# Reading mutations in a SecB minibinder

The target is the bacterial preprotein translocase subunit SecB.

Target sequence: MNKALQKAIDCLKIRDVYLHSSRASLEDAFEPKYDSDLDKLEVQFKHVVTRSSVLELDEGNRTINLFRVFVELGTRWIISGERKNGDKALEVKAYIEGTMVAEYLMLDDPGPEALNQFAMKNASFHIWPYWREYLTSQSVRMNLPKLVMPTVQFASNQDSD

Starting minibinder sequence: MVIIKVVNGKNPKVEVAPKDLEFYEKHYDVVQKAVSIVANSENTPEGRSPAIQEIGRLLKLYGLDVWEDFKIDPKTGDLIEEILIVPRQ

Structure prediction before any mutation:
């Protein structure tokens, strides 16, 4: 662990995790409830820290600073195949995507390099349980197959899954 | 679409179907930067996750997204990581 990251860890206390936006859809013709070929689905994942910022709040007689990390997350269910000309064909049958925010109280200011290291390396650890719950519940609502995700296939910041 | 394929965590290589050659040529420099970022990352969750984050932020500047797929080669047992570079929706 580098010094900048450890500085940020010491200065930041998780305050909240919430869903900022989401979208989910089945392809128009896809009916997973009745589809006998669900075992042909392959799963792809998106997990990208897109921005971070410090938000200053006035809470009466003092000012507090929040560090907020925005993470785009997504899962796509696809059918892949090979056309006669050798082209790799990919058809997206469904997707669940969202942006989640991890919000931290800044106990002290570790500096912009430390904050960036934390956003890139640690924020996803706090977001992942919330995204996993959201993804599971939305998958059930959409009649999509239960996801089985080995730990090595997750965002690398989830060491225990 | 362009795929950066990593077998057992090593030697990332670009795979491009003929229909995607124009897309690859258009984005060649950023794809090569992504390959370099993967190649220089440690093959551990702690090393690869920040590399994927860096790639994702870079690709966003070009209207692109990054997705990942993990497979086991049934013949060899190899872990195959595919890093997919696609247009952003």
């Amino acid at each position: 662990m580098n010094k900048a990251l450890q500085k940020a860890i010491d200065c930041l206390k998780i305050r909240d995790v919430y869903l900022h936006s989401s979208r989910a859809s089945l392809e128009d013709a896809f009916e997973p409830k009745y589809d006998s070929d669900l075992d042909k689905l392959e799963v792809q994942f998106k997990h990208v820290v897109t921005r971070s910022s410090v938000l200053e709040l006035d809470e009466g007689n003092r000012t507090i600073n929040l560090f907020r990390v925005f993470v785009e997350l997504g899962t796509r269910w696809i059918i892949s195949g090979e056309r006669k000309n050798g082209d790799k064909a990919l058809e997206v049958k469904a997707y669940i995507e969202g942006t989640m925010v991890a919000e931290y109280l800044m106990l002290d200011d570790p500096g912009p390099e430390a904050l960036n290291q934390f956003a890139m390396k640690n924020a996803s650890f706090h977001i992942w349980p919330y995204w996993r719950e959201y993804l599971t519940s939305q998958s059930v609502r959409m009649n999509l197959p239960k996801l089985v995700m080995p730990t090595v296939q997750f965002a690398s910041n989830q060491d225990s899954d | 679409m362009v795929i950066i394929k990593v077998v057992n965590g090593k030697n990332p290589k670009v795979e491009v179907a003929p229909k995607d050659l124009e897309f690859y040529e258009k984005h060649y420099d950023v794809v090569q930067k992504a390959v370099s970022i993967v190649a220089n990352s440690e093959n551990t969750p702690e090393g690869r996750s920040p590399a994927i984050q860096e790639i994702g932020r870079l690709l966003k500047l070009y209207g692109l997204d990054v997705w990942e797929d993990f497979k086991i080669d049934p013949k060899t047992g190899d872990l195959i990581e595919e890093i997919l570079i696609v247009p952003r929706q």

No experiment stands behind these structures or binding outcomes; all are computed predictions.

## Step 1: K19N

Problem: Lys19, in the binder's first helix, only grazes target Arg83, Asp87 and Lys88. Into which bin does K19N go: stronger binder, weaker binder, or no change?

Solution: No change is predicted. Asn19 rests against target Arg83. Elsewhere, binder Lys60 gains a salt bridge to target Glu72, while binder Ile3 loses its packing against target Lys88. These small shifts may cancel, and the starting design stays.

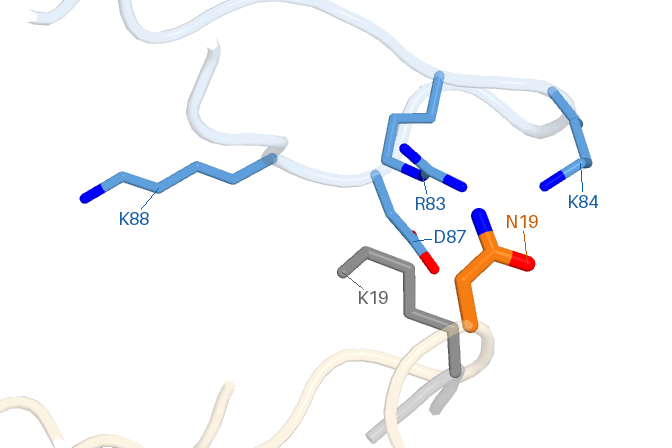
K19N, with the old side chain in gray, the new one in orange, and target Arg83, Lys84, Asp87 and Lys88 in blue. Throughout, dashed lines are the polar contacts of just the one model drawn; a bond that most other predictions lack is treated as absent in the text.

## Step 2: Q53L

Problem: Gln53, in the binder's second helix, hydrogen-bonds to target His47 and the backbone of His47 and Val49, and lies against Val48, Val49 and Met120. Would Q53L make a stronger or a weaker candidate?

Solution: Neither; it seems equivalent in the prediction and is set aside. Leucine touches the same target residues, but its side chain cannot form hydrogen bonds. Nonpolar packing may make up for their loss.

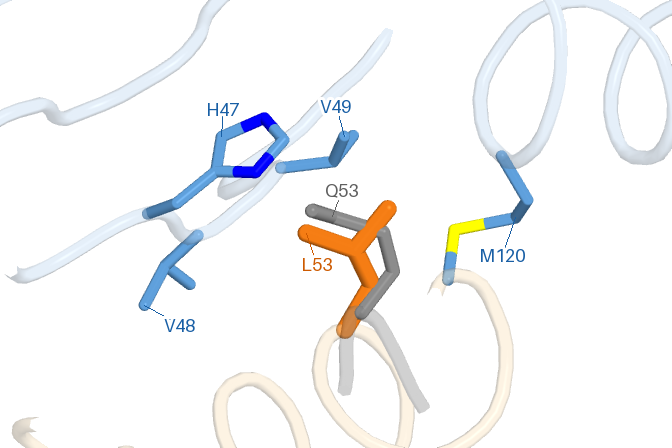
Q53L beside target His47, Val48, Val49 and Met120.

## Step 3: D69M

Problem: Asp69, on the binder's third strand, touches target Gln44 and sits near the like charge of Glu42. Does D69M improve on the best design so far?

Solution: No, predicted binding is on a par. Methionine removes the charge and contacts target Glu42, Gln44 and Ile78. The apparent repulsion probably costs little to begin with, and Asp69 stays.

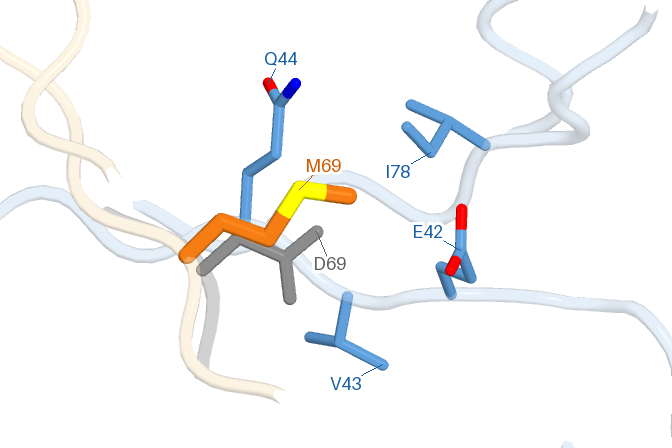
D69M with target Glu42, Val43, Gln44 and Ile78.

## Step 4: S49K

Problem: Ser49, in the binder's second helix, rests against target Ser156. How does S49K compare with the best design so far?

Solution: It is expected to match it and is not kept. Lys49 just brushes target Phe154, and binder Ile3 loses its packing against target Lys88. The long, charged side chain seems to find no useful partner.

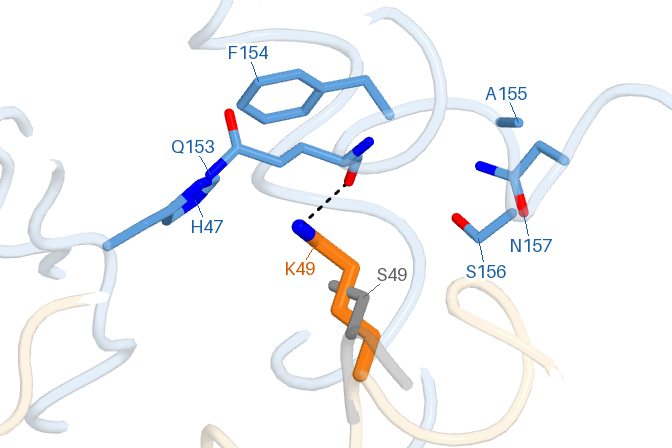
S49K near target His47 and the stretch from Gln153 to Asn157.

## Step 5: D65K

Problem: Asp65, on the binder's third strand, forms a salt bridge with target Lys46 but also lies near the negative Glu72. Is D65K a mutation to take or to avoid?

Solution: One to avoid, as predicted binding drops. The variant cannot be placed reliably on the target, so its contacts are unknown. A reasonable inference is that reversing the charge turns attraction to Lys46 into repulsion, outweighing any benefit near Glu72. Asp65 stays.

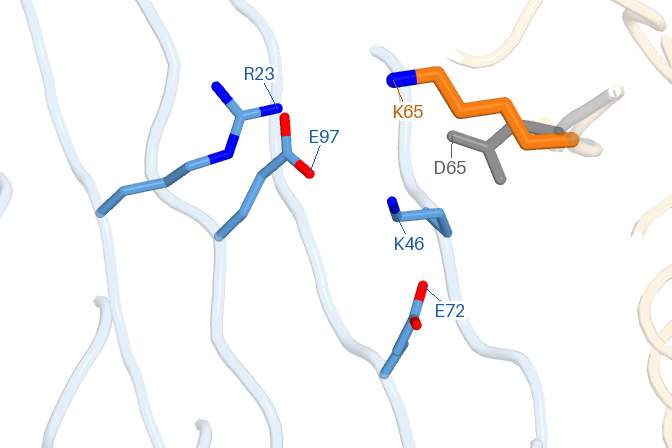
D65K laid onto the earlier design's pose, with target Arg23, Lys46, Glu72 and Glu97.

## Step 6: E46H

Problem: Glu46, in the binder's second helix, makes only glancing contact with target Ser156. Does E46H count as a stronger binder, a weaker binder, or no change?

Solution: A weaker binder, by prediction, so Glu46 stays. No trustworthy arrangement of the complex emerges, and the faint original contact does not explain the decline.

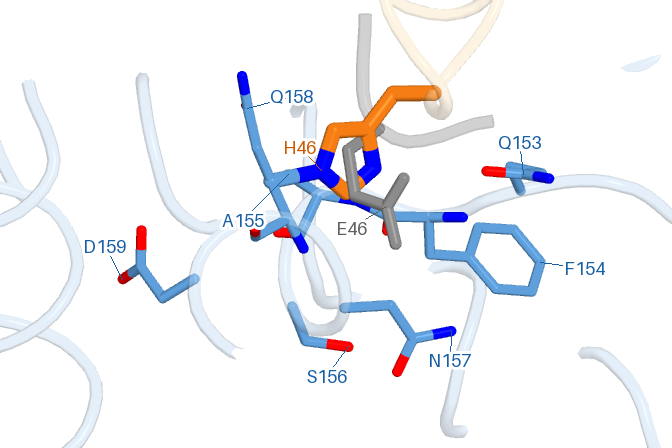
E46H alongside the target stretch from Gln153 to Asp159.

## Step 7: K60I

Problem: Lys60, in the binder's second helix, scarcely reaches target Thr50. Would the K60I variant be a stronger or a weaker candidate?

Solution: Stronger, the prediction suggests. Ile60 settles against Thr50, on a target strand. A compact, branched hydrocarbon probably suits threonine's methyl group better than a flexible, charged lysine does. K60I is carried forward in the best design so far.

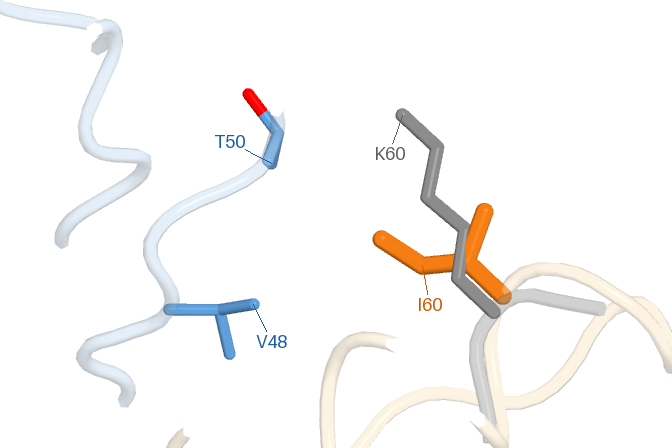
K60I with target Val48 and Thr50.

## Step 8: K19Q

Problem: In the K60I design, Lys19 of the binder's first helix lightly touches target Asp87 and Lys88. Can you tell whether K19Q improves binding?

Solution: It does not; computed binding is level, and Lys19 stays. Gln19 hydrogen-bonds to target Arg83, and binder Asp65 adds packing against target Lys46. Asparagine is neutral here too, which suggests that these polar contacts are worth about as much as contacts with water.

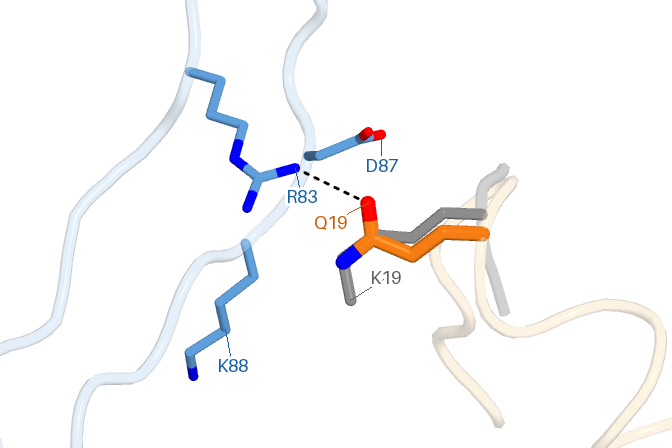
K19Q near target Arg83, Asp87 and Lys88.

## Step 9: V66I

Problem: Val66, on the binder's third strand, skims target Phe45, Lys46 and Val48. How does V66I affect the binder relative to the best design so far?

Solution: It probably outperforms that design in predicted binding. Ile66 still only skims the same residues, while binder Leu84 regains packing against target Gln44. The extra carbon may adjust how the binder's sheet sits, though the local contacts give no clear explanation. V66I is kept, giving K60I/V66I.

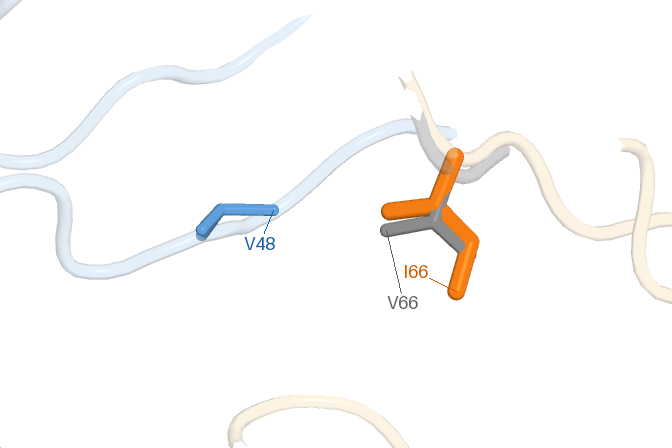
V66I beside target Val48.

## Step 10: R57P

Problem: Arg57, in the binder's second helix, currently lies against target Val49 and Met120. Is R57P a mutation to take or to avoid?

Solution: Not necessarily either; it is predicted to be neutral. Pro57 contacts target Val48 instead, and binder Gln89 loses a hydrogen bond to target Arg23. Proline usually strains a helix, and the contacts do not show why it is tolerated here. Arg57 stays.

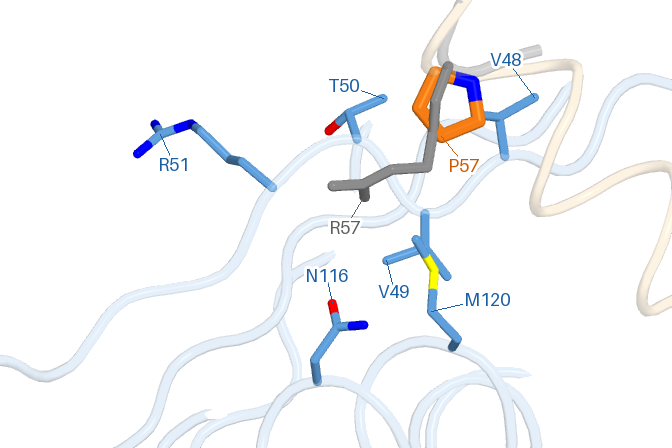
R57P with target Val48, Val49, Thr50, Asn116 and Met120.

## Step 11: Q53S

Problem: Gln53, in the binder's second helix, now hydrogen-bonds to the backbone of target His47 and Val49 and touches Val48 and Met120. Where does Q53S belong: stronger binder, weaker binder, or no change?

Solution: Stronger binder, and by a large predicted margin. Ser53 keeps the bond to the Val49 backbone and nestles against Val48, Val49 and Met120. Along the same helix, binder Pro50 gains packing against target Met120 and Lys121, and binder Arg57 against target Thr50. Binder Ile60 gives up its packing against Thr50, and binder Gln89 its bond to target Arg23.

A smaller side chain probably lets the helix seat more closely while retaining a hydrogen bond. Leucine, neutral in step 2, offers neither feature. The best design so far becomes Q53S/K60I/V66I.

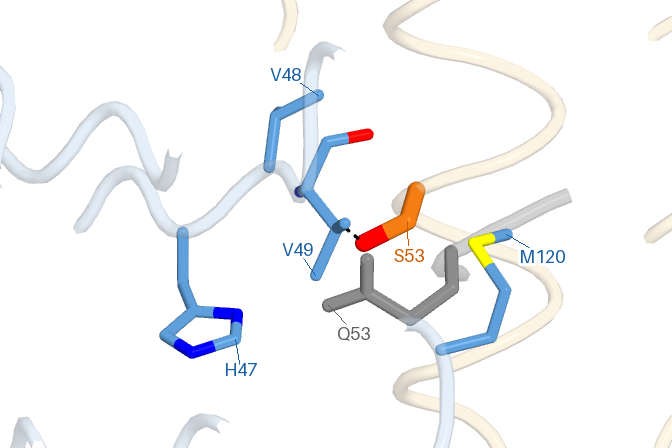
Q53S among target His47, Val48, Val49 and Met120.

## Step 12: P18K

Problem: Pro18, in the binder's first helix, is just within reach of target Asp87. Would P18K give a stronger or a weaker candidate?

Solution: Neither; the two seem equivalent as modelled. Lys18 also only brushes Asp87 and forms no salt bridge, so a nearby opposite charge is apparently not enough. Pro18 stays.

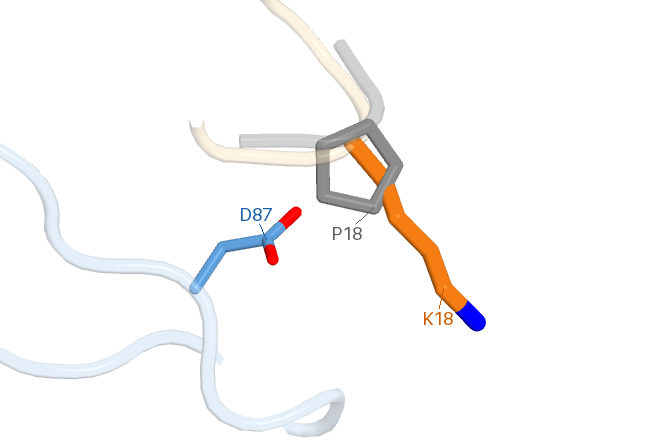
P18K next to target Asp87.

## Step 13: R57F

Problem: With Ser53 in place, Arg57 in the binder's second helix hydrogen-bonds to the backbone of target Val49 and Thr50 and lies against both, as well as Met120. Does R57F improve binding?

Solution: No, predicted binding declines, and Arg57 stays. Phe57 retains only the packing against Thr50, and binder Ser53 loses its packing against target Val48, Val49 and Met120. Binder Ser49 and Ile52 pick up contacts with target His47, which suggests that the helix shifts.

The rigid ring cannot replace arginine's hydrogen bonds and may unseat Ser53. Proline's neutral result in step 10 comes from a design in which Arg57 does not yet make those bonds.

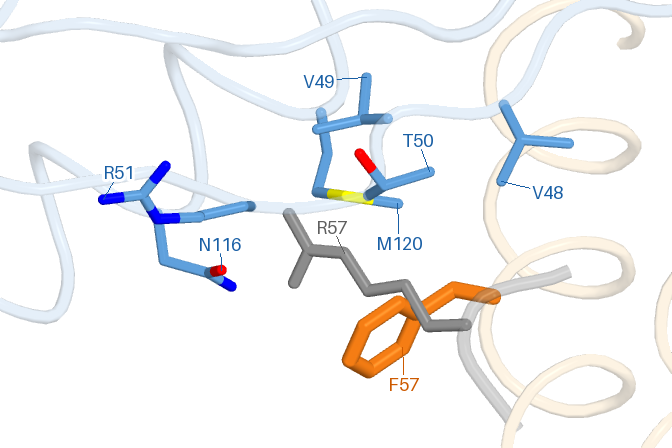
R57F with target Val48, Val49, Thr50, Asn116 and Met120.

## Step 14: E82D

Problem: Glu82, on the binder's fourth strand, forms a salt bridge with target Lys88. How does E82D fare against the best design so far?

Solution: It probably matches it in computed binding. The shorter aspartate keeps the salt bridge, perhaps because the flexible lysine can make up the distance. Glu82 stays.

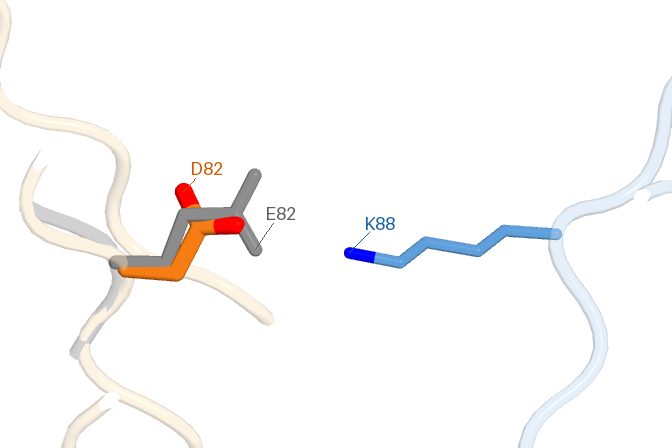
E82D beside target Lys88.

## Step 15: L84W

Problem: Leu84, on the binder's fourth strand, now makes only light contact with target Gln44, Arg76 and Leu90. Is L84W a mutation to take or to avoid?

Solution: Neither, necessarily; its predicted effect is neutral. The large ring lies against target Gln44, Ile78 and Leu90. However, binder Glu82 loses its salt bridge to target Lys88, and binder Ser53 its packing against target Val48. Gains and losses plausibly balance, and Leu84 stays.

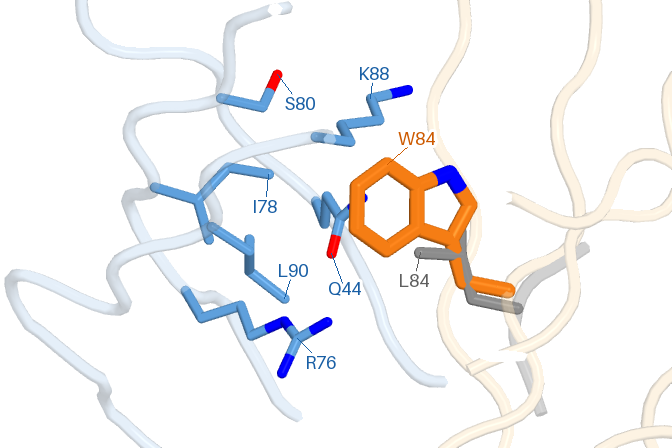
L84W among target Gln44, Arg76, Ile78, Lys88 and Leu90.

## Step 16: L79V

Problem: Leu79, on the binder's fourth strand, has no lasting contact with the target. Which bin fits L79V: stronger binder, weaker binder, or no change?

Solution: No change is expected. Val79 does not engage the target either, and the strand presumably accepts either nonpolar residue. The mutation is not kept.

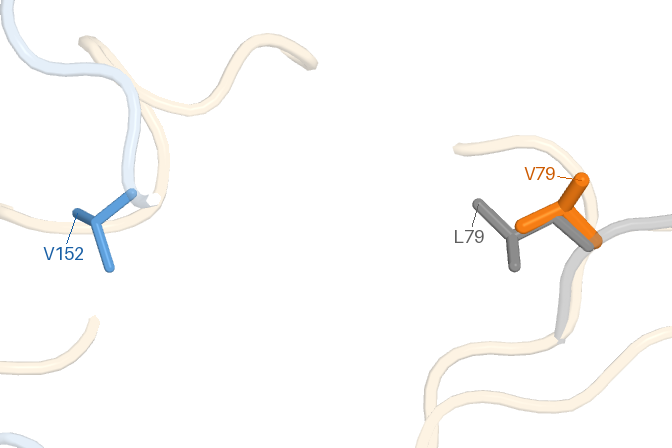
L79V shown with target Val152.

## Step 17: E46R

Problem: Glu46, in the binder's second helix, now grazes target Gln153. Would E46R be a stronger or a weaker candidate?

Solution: Neither; predicted binding seems equivalent, and Glu46 stays. Arg46 hydrogen-bonds to the backbone of target Ser156, and binder Pro45 gains contact with target Gln153. Since a full charge reversal is tolerated, loss of the negative charge alone is unlikely to explain histidine's result in step 6, although the surrounding design differs.

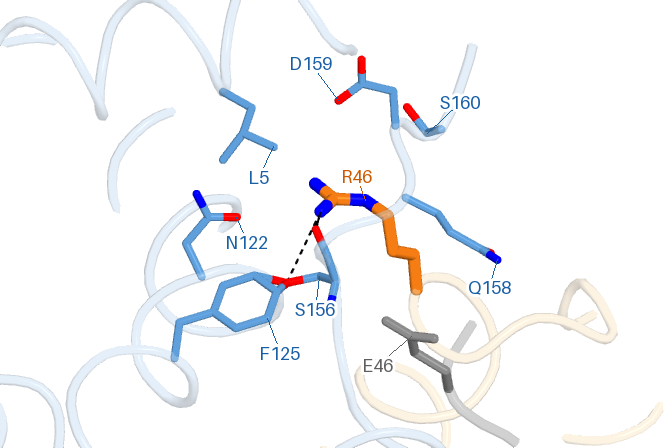
E46R, with the old binder laid onto the new pose, near target Asn122, Phe125, Ser156 and Asp159.

## Step 18: L84N

Problem: Leu84, on the binder's fourth strand, sits loosely by target Gln44, Arg76 and Leu90. Does L84N improve on the best design so far?

Solution: No, modelled binding is on a par. Binder Asn84 and Asp69 both hydrogen-bond to target Gln44, and Asp69 is no longer close to the like charge of target Glu42. Leucine, tryptophan and asparagine perform alike, so this position appears permissive. Leu84 stays.

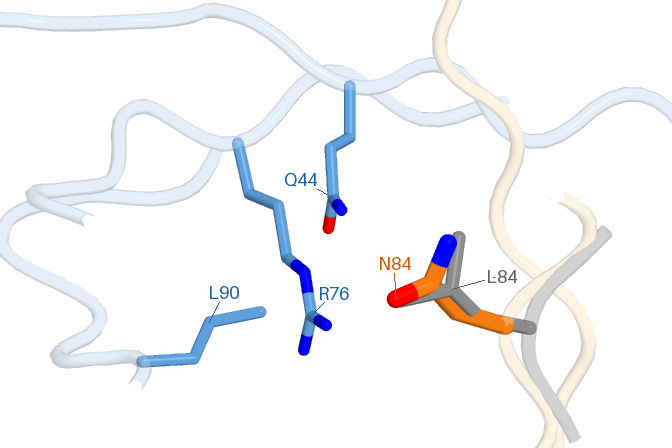
L84N with target Gln44, Arg76 and Leu90.

## What SecB wants from a binder

The best design overall is Q53S/K60I/V66I. It is predicted to bind far better than the starting design, and its interface is modelled with confidence.

Final sequence: MVIIKVVNGKNPKVEVAPKDLEFYEKHYDVVQKAVSIVANSENTPEGRSPAISEIGRLLILYGLDIWEDFKIDPKTGDLIEEILIVPRQ

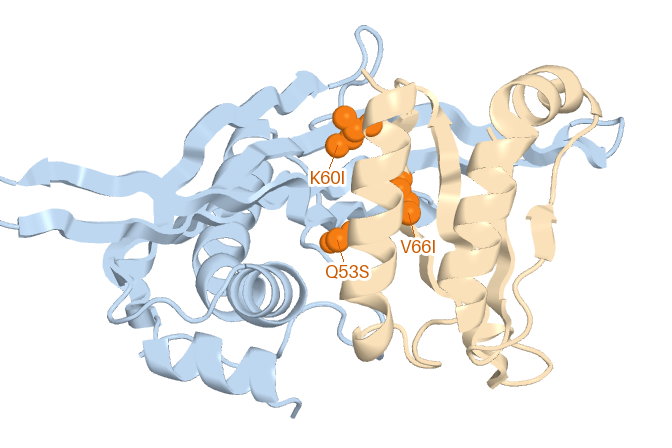
The whole final complex, with the target in pale blue, the binder in pale orange and the side chains that differ from the start as orange spheres.

The predictions favor a binder that engages the target strand around Gln44 to Thr50 with both a helix and a strand. On the binder's helix, they favor a small hydrogen-bonding serine at position 53 with arginine at 57. Both bond to the target backbone and, along with binder Pro50, press against target Met120. Isoleucine is favored at binder positions 60 and 66, although neither packs firmly against the target in the final complex.

On the binder's strand, Glu68 pairs backbone to backbone with target Phe45, and Trp67 covers a broad target patch that includes Gln44, Phe45, Lys46 and Arg76. Neither binder residue is varied, so their importance is inferred from the structure. Binder position 65 appears to need a negative charge facing target Lys46, while either acidic residue serves at 82, opposite target Lys88.

The predictions argue against lysine at binder position 65, histidine at 46, and phenylalanine at 57 alongside Ser53. They show no reward for the added contacts at 19, 69 or 84, and favor instead a close fit of the helix over target Val48, Val49, Thr50 and Met120.